The target is prefoldin subunit 1 from Chlamydomonas.

Target sequence: MASEQEEREKAFLELQDRAQTNVDLLRRVLQSERAATVTKQRMELVMAELKAVPDSAPIYQQIGRAYFLEPKAAVLKDGEETIKAATTEAEVCKKKMETLEKKLAETKKEMQELAKAS

Starting nanobody, numbered sequentially along the chain: EVQLVESGGGLVQPGGSLRLSCAASGFTISDYIMAWFRQAPGKEREGVSGIFTALDVPYYADSVKGRFTISSDNAKNTVYLQMNSLRPEDTAVYYCARVRRLSILHLSDGDADYWGKGTLVTVSS

Computed backbone of the complex, before any changes:
């Protein structure tokens, strides 16, 4: 069993562990980005429907398991804040994904070199 | 829930080729390392090839380098083993496995957590 083979094995396993960690994180960040995007899109549709409702109509908003009567202006403001927060989170997630993808591309190159060296 | 189903085995003459498929369900192969192992009659199961599917990084046992090619189609959730220049000593039951950590030195099966039922490959005149 060659010492050079043992060092190559150790380096490869370390890269494999690092890559797996970053793949797992990338998957979680992707899920977060998709959740934020769905939240944004869902609220945009709700906001479009709410803007068409007469100001005099009662609007009930679900809070937990209960429904509360709310002024239209407050519901619209809450919806706008939700859209803004979801948009910001999606942008943060996209930047994290770009960073992780770059790290994974570098790790891929290193793993390929070690896999060839045998 | 997790299933691995191998196919593509059969009888082939020396120098021939076969392509094995491993269809995975119950998980996404791009989240894992996938591998092929084989067991010949009277021998211990040995690693043949592995692939880090997320990065498309393949690696091979010395005995099959240059003859076998592992690949994955993440959209079909399927792993393949293209076997060329087959020899009688390649005769074995070939197993697809999901692996947590795969050594390039030994391709140890001690790290596998799910196995298929296997597909028989016979290389004979």
């Amino acid at each position: 069993m060659a010492s050079e083979q043992e060092e190559r094995e150790k380096a490869f396993l370390e890269l494999q562990d690092r890559a797996q960690t970053n793949v797992d994180l990338l998957r979680r960040v992707l899920q977060s980005e998709r959740a934020a995007t769905v939240t944004k899109q869902r609220m945009e549709l709700v906001m479009a429907e709410l803007k068409a409702v007469p100001d005099s109509a009662p609007i009930y908003q679900q809070i937990g398991r209960a429904y509360f009567l709310e002024p239209k202006a407050a519901v619209l403001k809450d919806g706008e804040e939700t859209i803004k927060a979801a948009t910001t989170e999606a942008e943060v997630c996209k930047k994290k994904m770009e960073t992780l993808e770059k790290k994974l591309a570098e790790t891929k190159k290193e793993m390929q070199e070690l896999a060839k060296a045998s | 829930e997790v299933q691995l189903v191998e196919s593509g085995g059969g009888l082939v003459q020396p120098g021939g080729s076969l392509r094995l498929s491993c269809a995975a369900s119950g998980f996404t192969i791009s989240d894992y390392i996938m591998a092929w192992f084989r067991q010949a009659p009277g021998k211990e199961r040995e690693g043949v090839s592995g692939i880090f599917t997320a990065l498309d990084v393949p690696y091979y046992a010395d005995s099959v380098k240059g003859r076998f090619t592992i690949s994955s189609d993440n959209a079909k959730n399927t792993v393949y083993l293209q076997m060329n220049s087959l020899r009688p000593e390649d005769t074995a039951v070939y197993y697809c496995a999901r692996v947590r950590r795969l050594s390039i030195l030994h391709l140890s099966d001690g790290d596998a957590d799910y196995w298929g039922k296997g597909t028989l490959v016979t290389v004979s005149s």

All structures and binding outcomes here are a model's predictions, not laboratory measurements.

## Round 1: Positions 31, 56 and 57

Per the model, changing the binder's aspartate 31 to glutamate, aspartate 56 to serine and valine 57 to alanine probably lowers affinity sharply. In the starting design, which remains our reference, Asp31's backbone hydrogen-bonds to target Gln20, Asp56 grazes target Lys108, and Val57 rests against target Met111 and Gln112. The variant cannot be placed reliably, perhaps partly because alanine covers less of that patch.

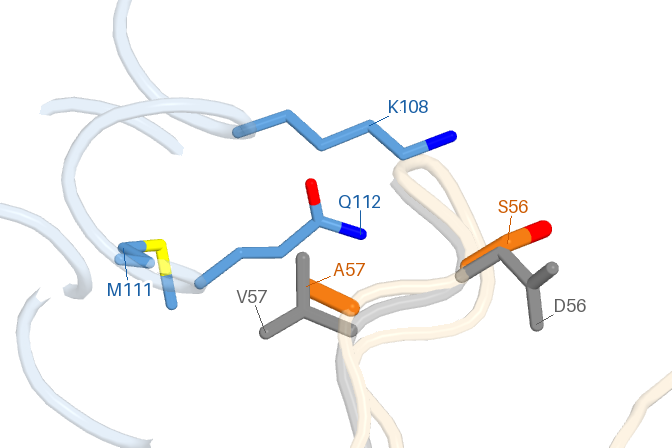
Valine 57 to alanine and aspartate 56 to serine (old side chains gray, new orange), with target Lys108, Met111 and Gln112 (blue). Here and below, any dashes link polar atoms that lie close in one sampled model; a bond that most other predictions lack is treated as absent in the text.

## Round 2: Positions 31, 33 and 99

According to the structural model, changing aspartate 31 to asparagine, isoleucine 33 to valine and valine 99 to leucine increases binding. Position 31 trades its backbone bond to target Gln20 for a hydrogen bond to target Arg27. The smaller Val33 only brushes target Gln16, Leu99 makes no lasting contact, and Val57 gains packing against target Phe12. The new contacts may explain the gain, though no change is isolated. This becomes the reference.

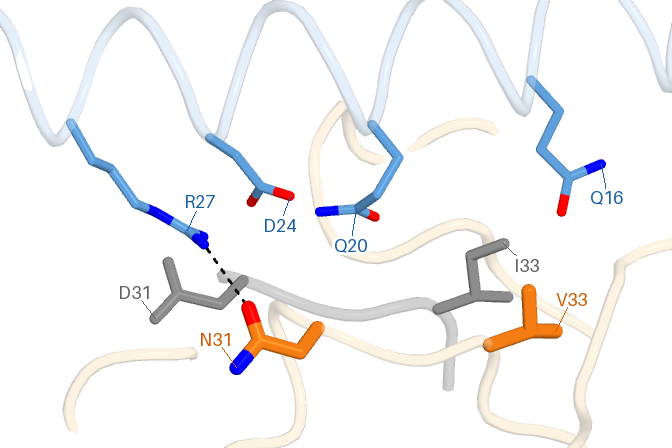
Aspartate 31 to asparagine and isoleucine 33 to valine, with target Gln16, Gln20 and Arg27.

## Round 3: Positions 31, 54 and 104

With asparagine 31 changed to aspartate, alanine 54 to glycine and isoleucine 104 to valine, the binder is predicted to bind far more weakly than the reference. There, Ala54 touches target Val23, and Ile104 nestles among target Arg8, Glu9, Phe12, Leu114 and Ala115. Trimming both plausibly removes useful nonpolar surface, and no dependable complex emerges.

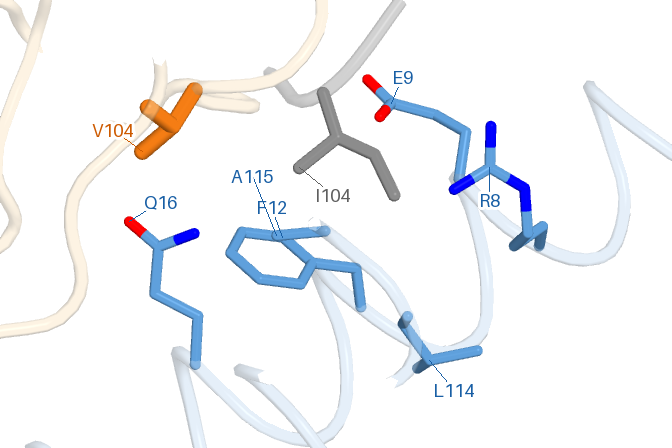
Isoleucine 104 to valine, laid onto the reference pose, with target Phe12, Leu114 and Ala115.

## Round 4: Positions 29, 33 and 106

Per the model, changing isoleucine 29 to valine, valine 33 to threonine and histidine 106 to glycine probably leaves affinity about the same. Thr33 hydrogen-bonds to target Gln16, Arg101 gains a salt bridge to target Asp17, and positions 29 and 106 still make no steady contact. The new polar bonds may only repay the cost of shedding water. The reference stands.

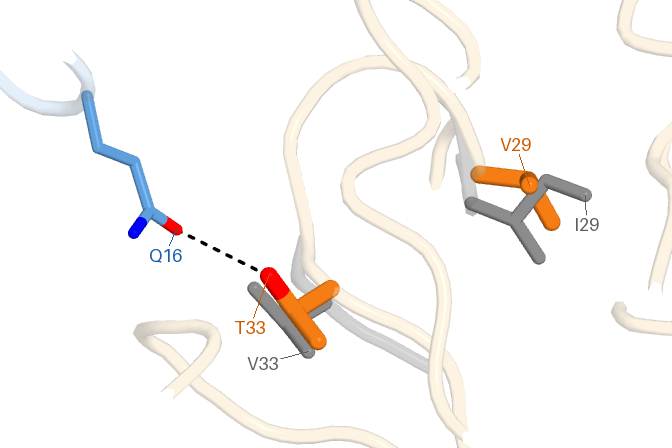
Valine 33 to threonine and isoleucine 29 to valine, with target Gln16.

## Round 5: Positions 29, 53 and 103

According to the structural model, changing isoleucine 29 to valine, threonine 53 to valine and serine 103 to arginine increases binding. Where Ser103 hydrogen-bonds to target Glu9, the long, positive arginine both lies against that glutamate and forms a salt bridge with it. Positions 29 and 53 have no steady target contact before or after, though they could contribute indirectly. All three changes enter the new reference.

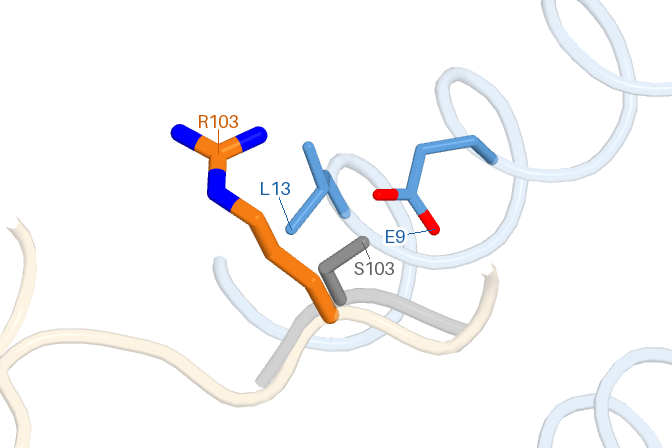
Serine 103 to arginine, with target Glu9 and Leu13.

## Round 6: Positions 52, 101 and 102

With phenylalanine 52 changed to glutamine, arginine 101 to threonine and leucine 102 to asparagine, predicted binding falls far below the reference. Phe52 normally lies across target Gln16, Ala19, Gln20 and Met111, while Arg101 leans on target Leu13. Leu102 meets target Phe12 and bonds through its backbone to target Gln16. The replacements offer less nonpolar surface, which may be why the model finds no convincing arrangement.

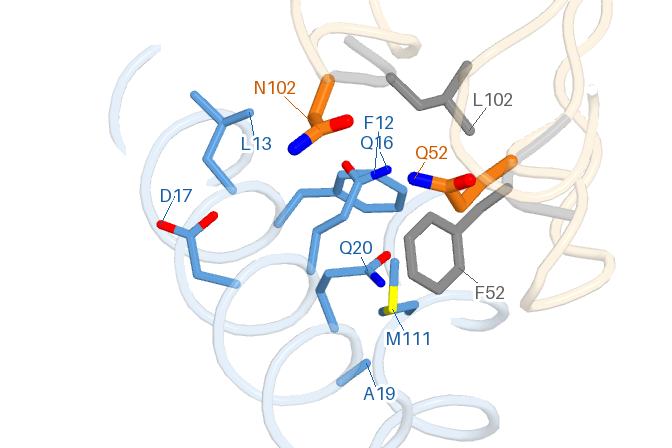
Phenylalanine 52 to glutamine and leucine 102 to asparagine, with target Phe12, Gln16 and Met111.

## Round 7: Positions 31, 101 and 102

Per the model, changing asparagine 31 to tyrosine, arginine 101 to tyrosine and leucine 102 to phenylalanine probably lowers affinity greatly. The original residues meet target Arg27, Leu13 and Phe12, respectively, while the variant's placement is uncertain. Rigid rings may fit these spots poorly, even where they preserve hydrophobic character.

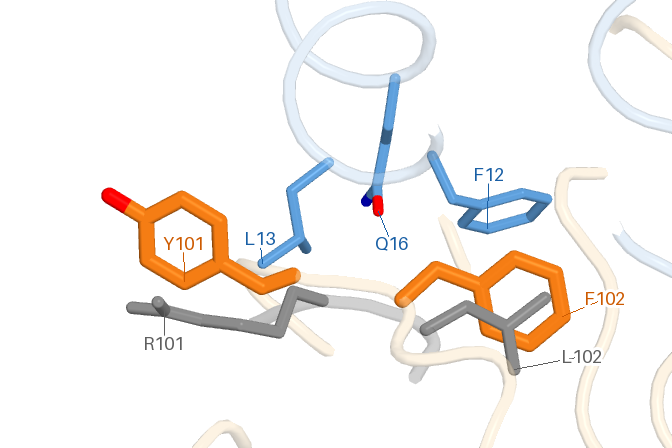
Leucine 102 to phenylalanine and arginine 101 to tyrosine, with target Phe12, Leu13 and Gln16.

## Round 8: Positions 54, 101 and 102

According to the structural model, changing alanine 54 to tryptophan, arginine 101 to threonine and leucine 102 to asparagine severely decreases binding. No trustworthy complex results. Tryptophan could crowd target Val23, where Ala54 sits, but the other two changes also appear in round 6, so lost packing against target Leu13 and Phe12 might suffice.

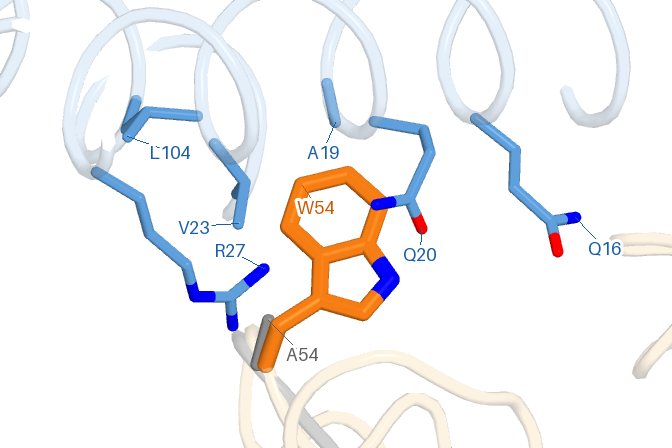
Alanine 54 to tryptophan, laid onto the reference pose, with target Ala19, Gln20 and Val23.

## Round 9: Positions 30, 31 and 52

With serine 30 changed to aspartate, asparagine 31 to proline and phenylalanine 52 to tyrosine, the binder is expected to bind about as well as the reference. Positions 30 and 31 release target Arg27, and Pro31's backbone bonds to target Gln20. Tyr52 keeps the ring against target Gln16, Ala19 and Met111 while hydrogen-bonding to target Gln20. Gains and losses may cancel, and the reference stays.

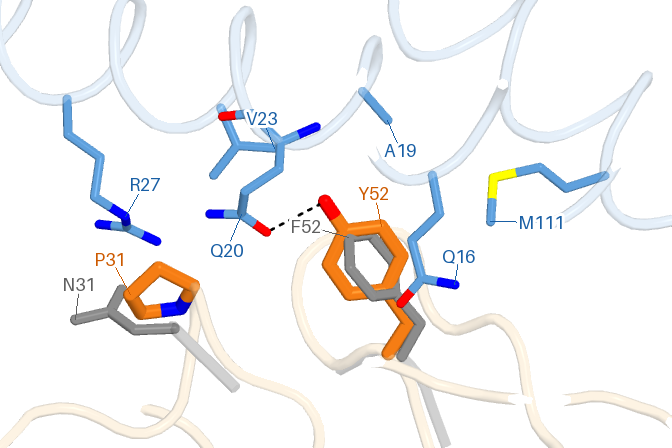
Phenylalanine 52 to tyrosine and asparagine 31 to proline, with target Gln20, Arg27 and Met111.

## Round 10: Positions 31, 57 and 102

Per the model, changing asparagine 31 to valine, valine 57 to isoleucine and leucine 102 to valine probably lowers affinity steeply. The binder shifts: Val31 meets target Leu26 and Arg27, Ile57 and Val102 leave target Phe12, and Val102's backbone bond moves from target Gln16 to Gln20. Ser30 loses target Arg27 and Arg103 loses target Glu9, suggesting that modest substitutions can disturb the whole interface.

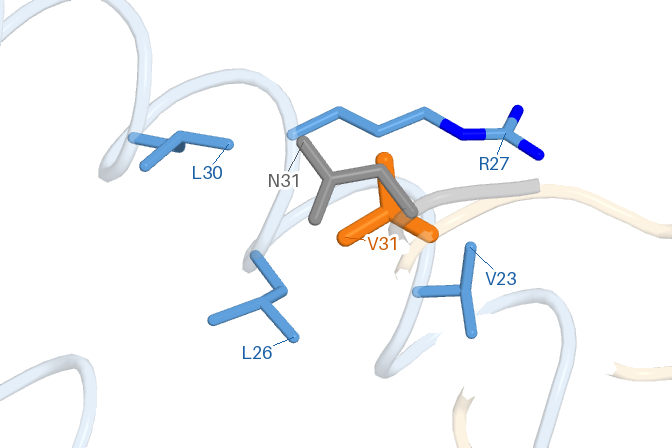
Asparagine 31 to valine, with the reference laid onto the new pose, beside target Leu26 and Arg27.

## Round 11: Positions 58, 102 and 104

According to the structural model, changing proline 58 to valine, leucine 102 to asparagine and isoleucine 104 to arginine greatly decreases binding. Pro58 has no stable target contact, but Leu102 and Ile104 both press against target Phe12. An amide and a charge likely suit that oily patch poorly, although the variant's structure is too uncertain to show it.

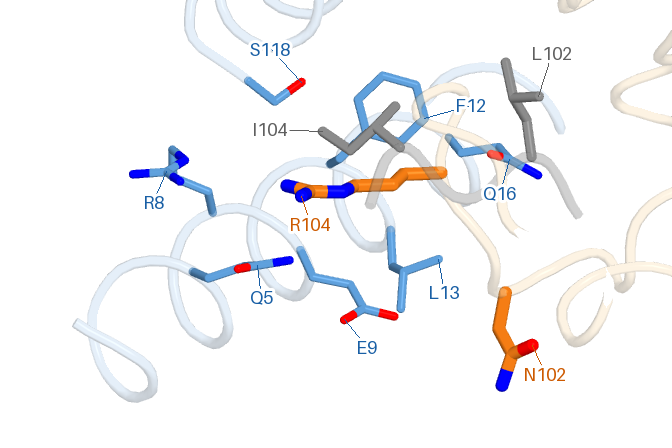
Isoleucine 104 to arginine and leucine 102 to asparagine, with target Arg8, Glu9 and Phe12.

## Round 12: Positions 30, 103 and 104

With serine 30 changed to tyrosine, arginine 103 to tyrosine and isoleucine 104 to asparagine, modelled binding is badly impaired relative to the reference. The binder finds no clear resting place. Tyrosine cannot reproduce Arg103's salt bridge to target Glu9, and asparagine is presumably a poor substitute for Ile104 beside target Phe12 and Leu114.

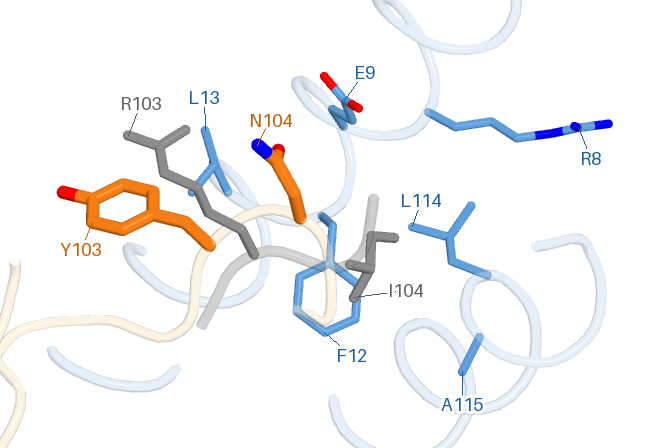
Isoleucine 104 to asparagine and arginine 103 to tyrosine, with target Glu9, Phe12 and Leu114.

## Round 13: Positions 31, 56 and 102

Per the model, changing asparagine 31 to glutamine, aspartate 56 to asparagine and leucine 102 to histidine probably lowers affinity sharply. Gln31 loses the hydrogen bond to target Arg27, Asn56 still skims target Lys108, and Leu105 loses its backbone bond to target Glu9. His102 keeps leucine's partners, target Phe12 and Gln16, so the contacts only partly explain a drop this large.

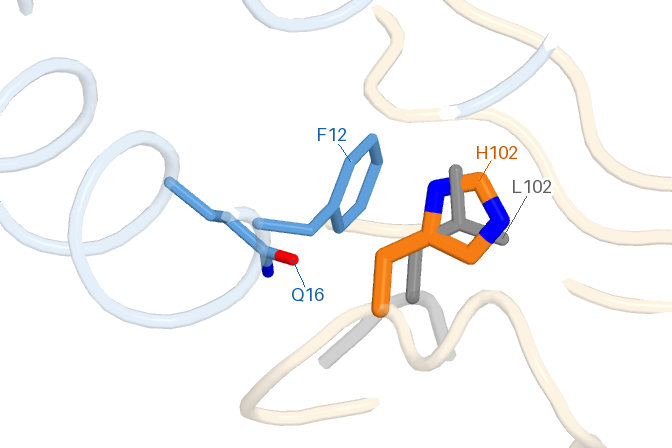
Leucine 102 to histidine, with target Phe12 and Gln16.

## Round 14: Positions 30, 31 and 52

According to the structural model, changing serine 30 to glutamine, asparagine 31 to aspartate and phenylalanine 52 to histidine greatly decreases binding. Asp31 forms a salt bridge with target Arg27, which Gln30 releases. His52 hydrogen-bonds to target Gln20 but no longer covers target Ala19 or Met111. Leu55 replaces Val57 against that methionine, and Arg101 leaves target Leu13. Lost packing seems to outweigh the polar gains.

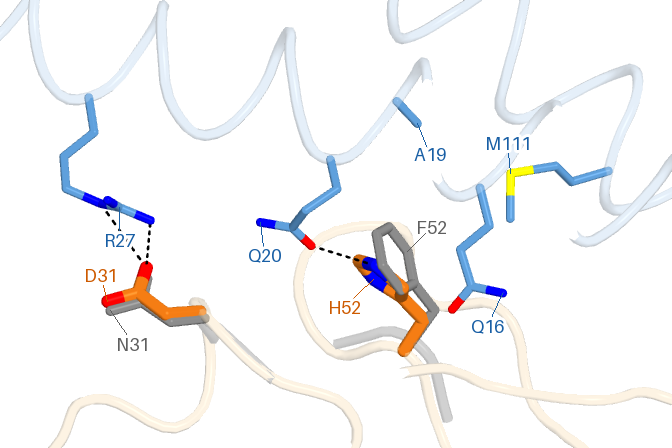
Phenylalanine 52 to histidine and asparagine 31 to aspartate, with target Gln20, Arg27 and Met111.

## Round 15: Positions 52, 104 and 105

With phenylalanine 52 changed to isoleucine, isoleucine 104 to methionine and leucine 105 to asparagine, predicted binding is weaker than in the reference. Ile52 reaches only target Gln16. Met104 retains isoleucine's packing partners but loses its backbone bond to target Glu9, while Asn105 hydrogen-bonds to that glutamate without leucine's packing. Val57 also leaves target Phe12 and Met111. A new salt bridge from Asp56 to target Lys108 apparently cannot compensate.

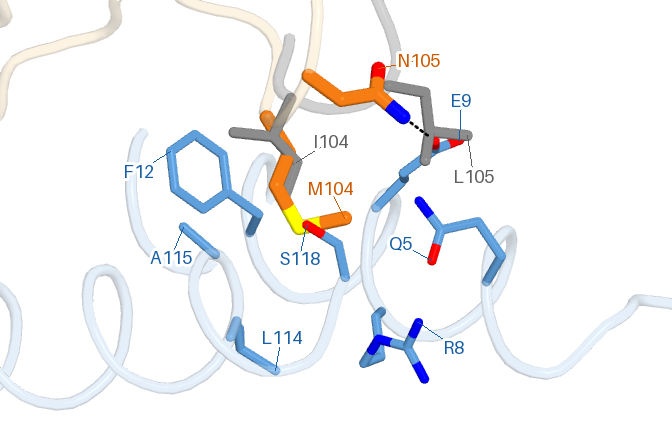
Isoleucine 104 to methionine and leucine 105 to asparagine, with target Gln5, Glu9 and Phe12.

## Round 16: Positions 102, 104 and 105

Per the model, changing leucine 102 to tyrosine, isoleucine 104 to glutamate and leucine 105 to tryptophan probably lowers affinity drastically. No reliable binding geometry appears. Glutamate would put a negative charge near target Glu9 and Phe12, and the large rings may not fit where the leucines meet target Gln5, Glu9 and Phe12.

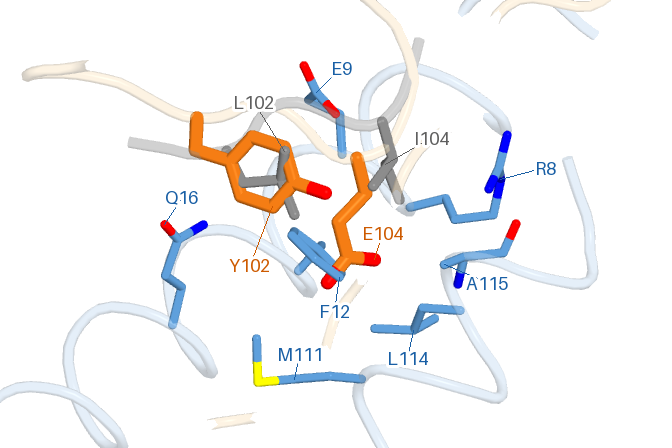
Isoleucine 104 to glutamate and leucine 102 to tyrosine, laid onto the reference pose, with target Glu9 and Phe12.

## What this target wants

The best design comes from round 5, combining Asn31, Val33 and Leu99 from round 2 with Val29, Val53 and Arg103. It is predicted to bind far better than the start, with moderate confidence in its interface.

Final sequence: EVQLVESGGGLVQPGGSLRLSCAASGFTVSNYVMAWFRQAPGKEREGVSGIFVALDVPYYADSVKGRFTISSDNAKNTVYLQMNSLRPEDTAVYYCARLRRLRILHLSDGDADYWGKGTLVTVSS

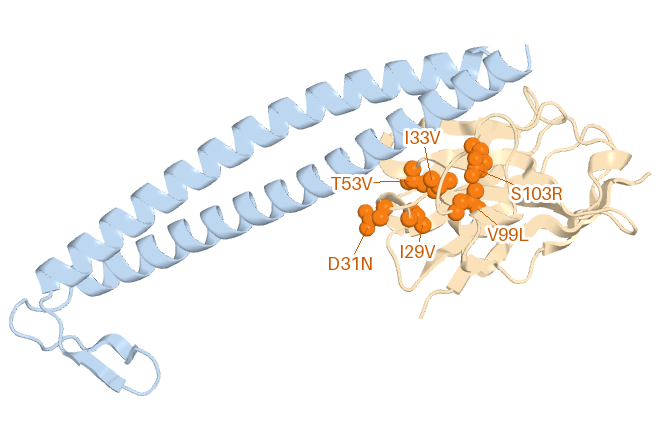
The final complex, with the target pale blue, the binder pale orange and side chains that differ from the start as orange spheres.

In the binder's CDR3 loop, the predictions favor aliphatic side chains around target Phe12, namely Leu102 and Ile104, with Leu105 alongside and backbone bonds to target Gln16 and Glu9 intact. They also favor long side chains next door: Arg101 against target Leu13, and the positive Arg103 paired with target Glu9.

In CDR2, they favor a six-membered aromatic ring at 52, a small alanine at 54 facing target Val23, and nonpolar Leu55 and Val57 along target Leu104, Lys108 and Met111. In CDR1, Ser30 and Asn31 hydrogen-bond to target Arg27, though bonds to target Gln20 appear to be an alternative.

The predictions disfavor designs that replace Leu102, put polar or charged residues at 104, or trade nonpolar packing for an extra salt bridge. Because every round bundles its changes, these preferences are inferred from combinations.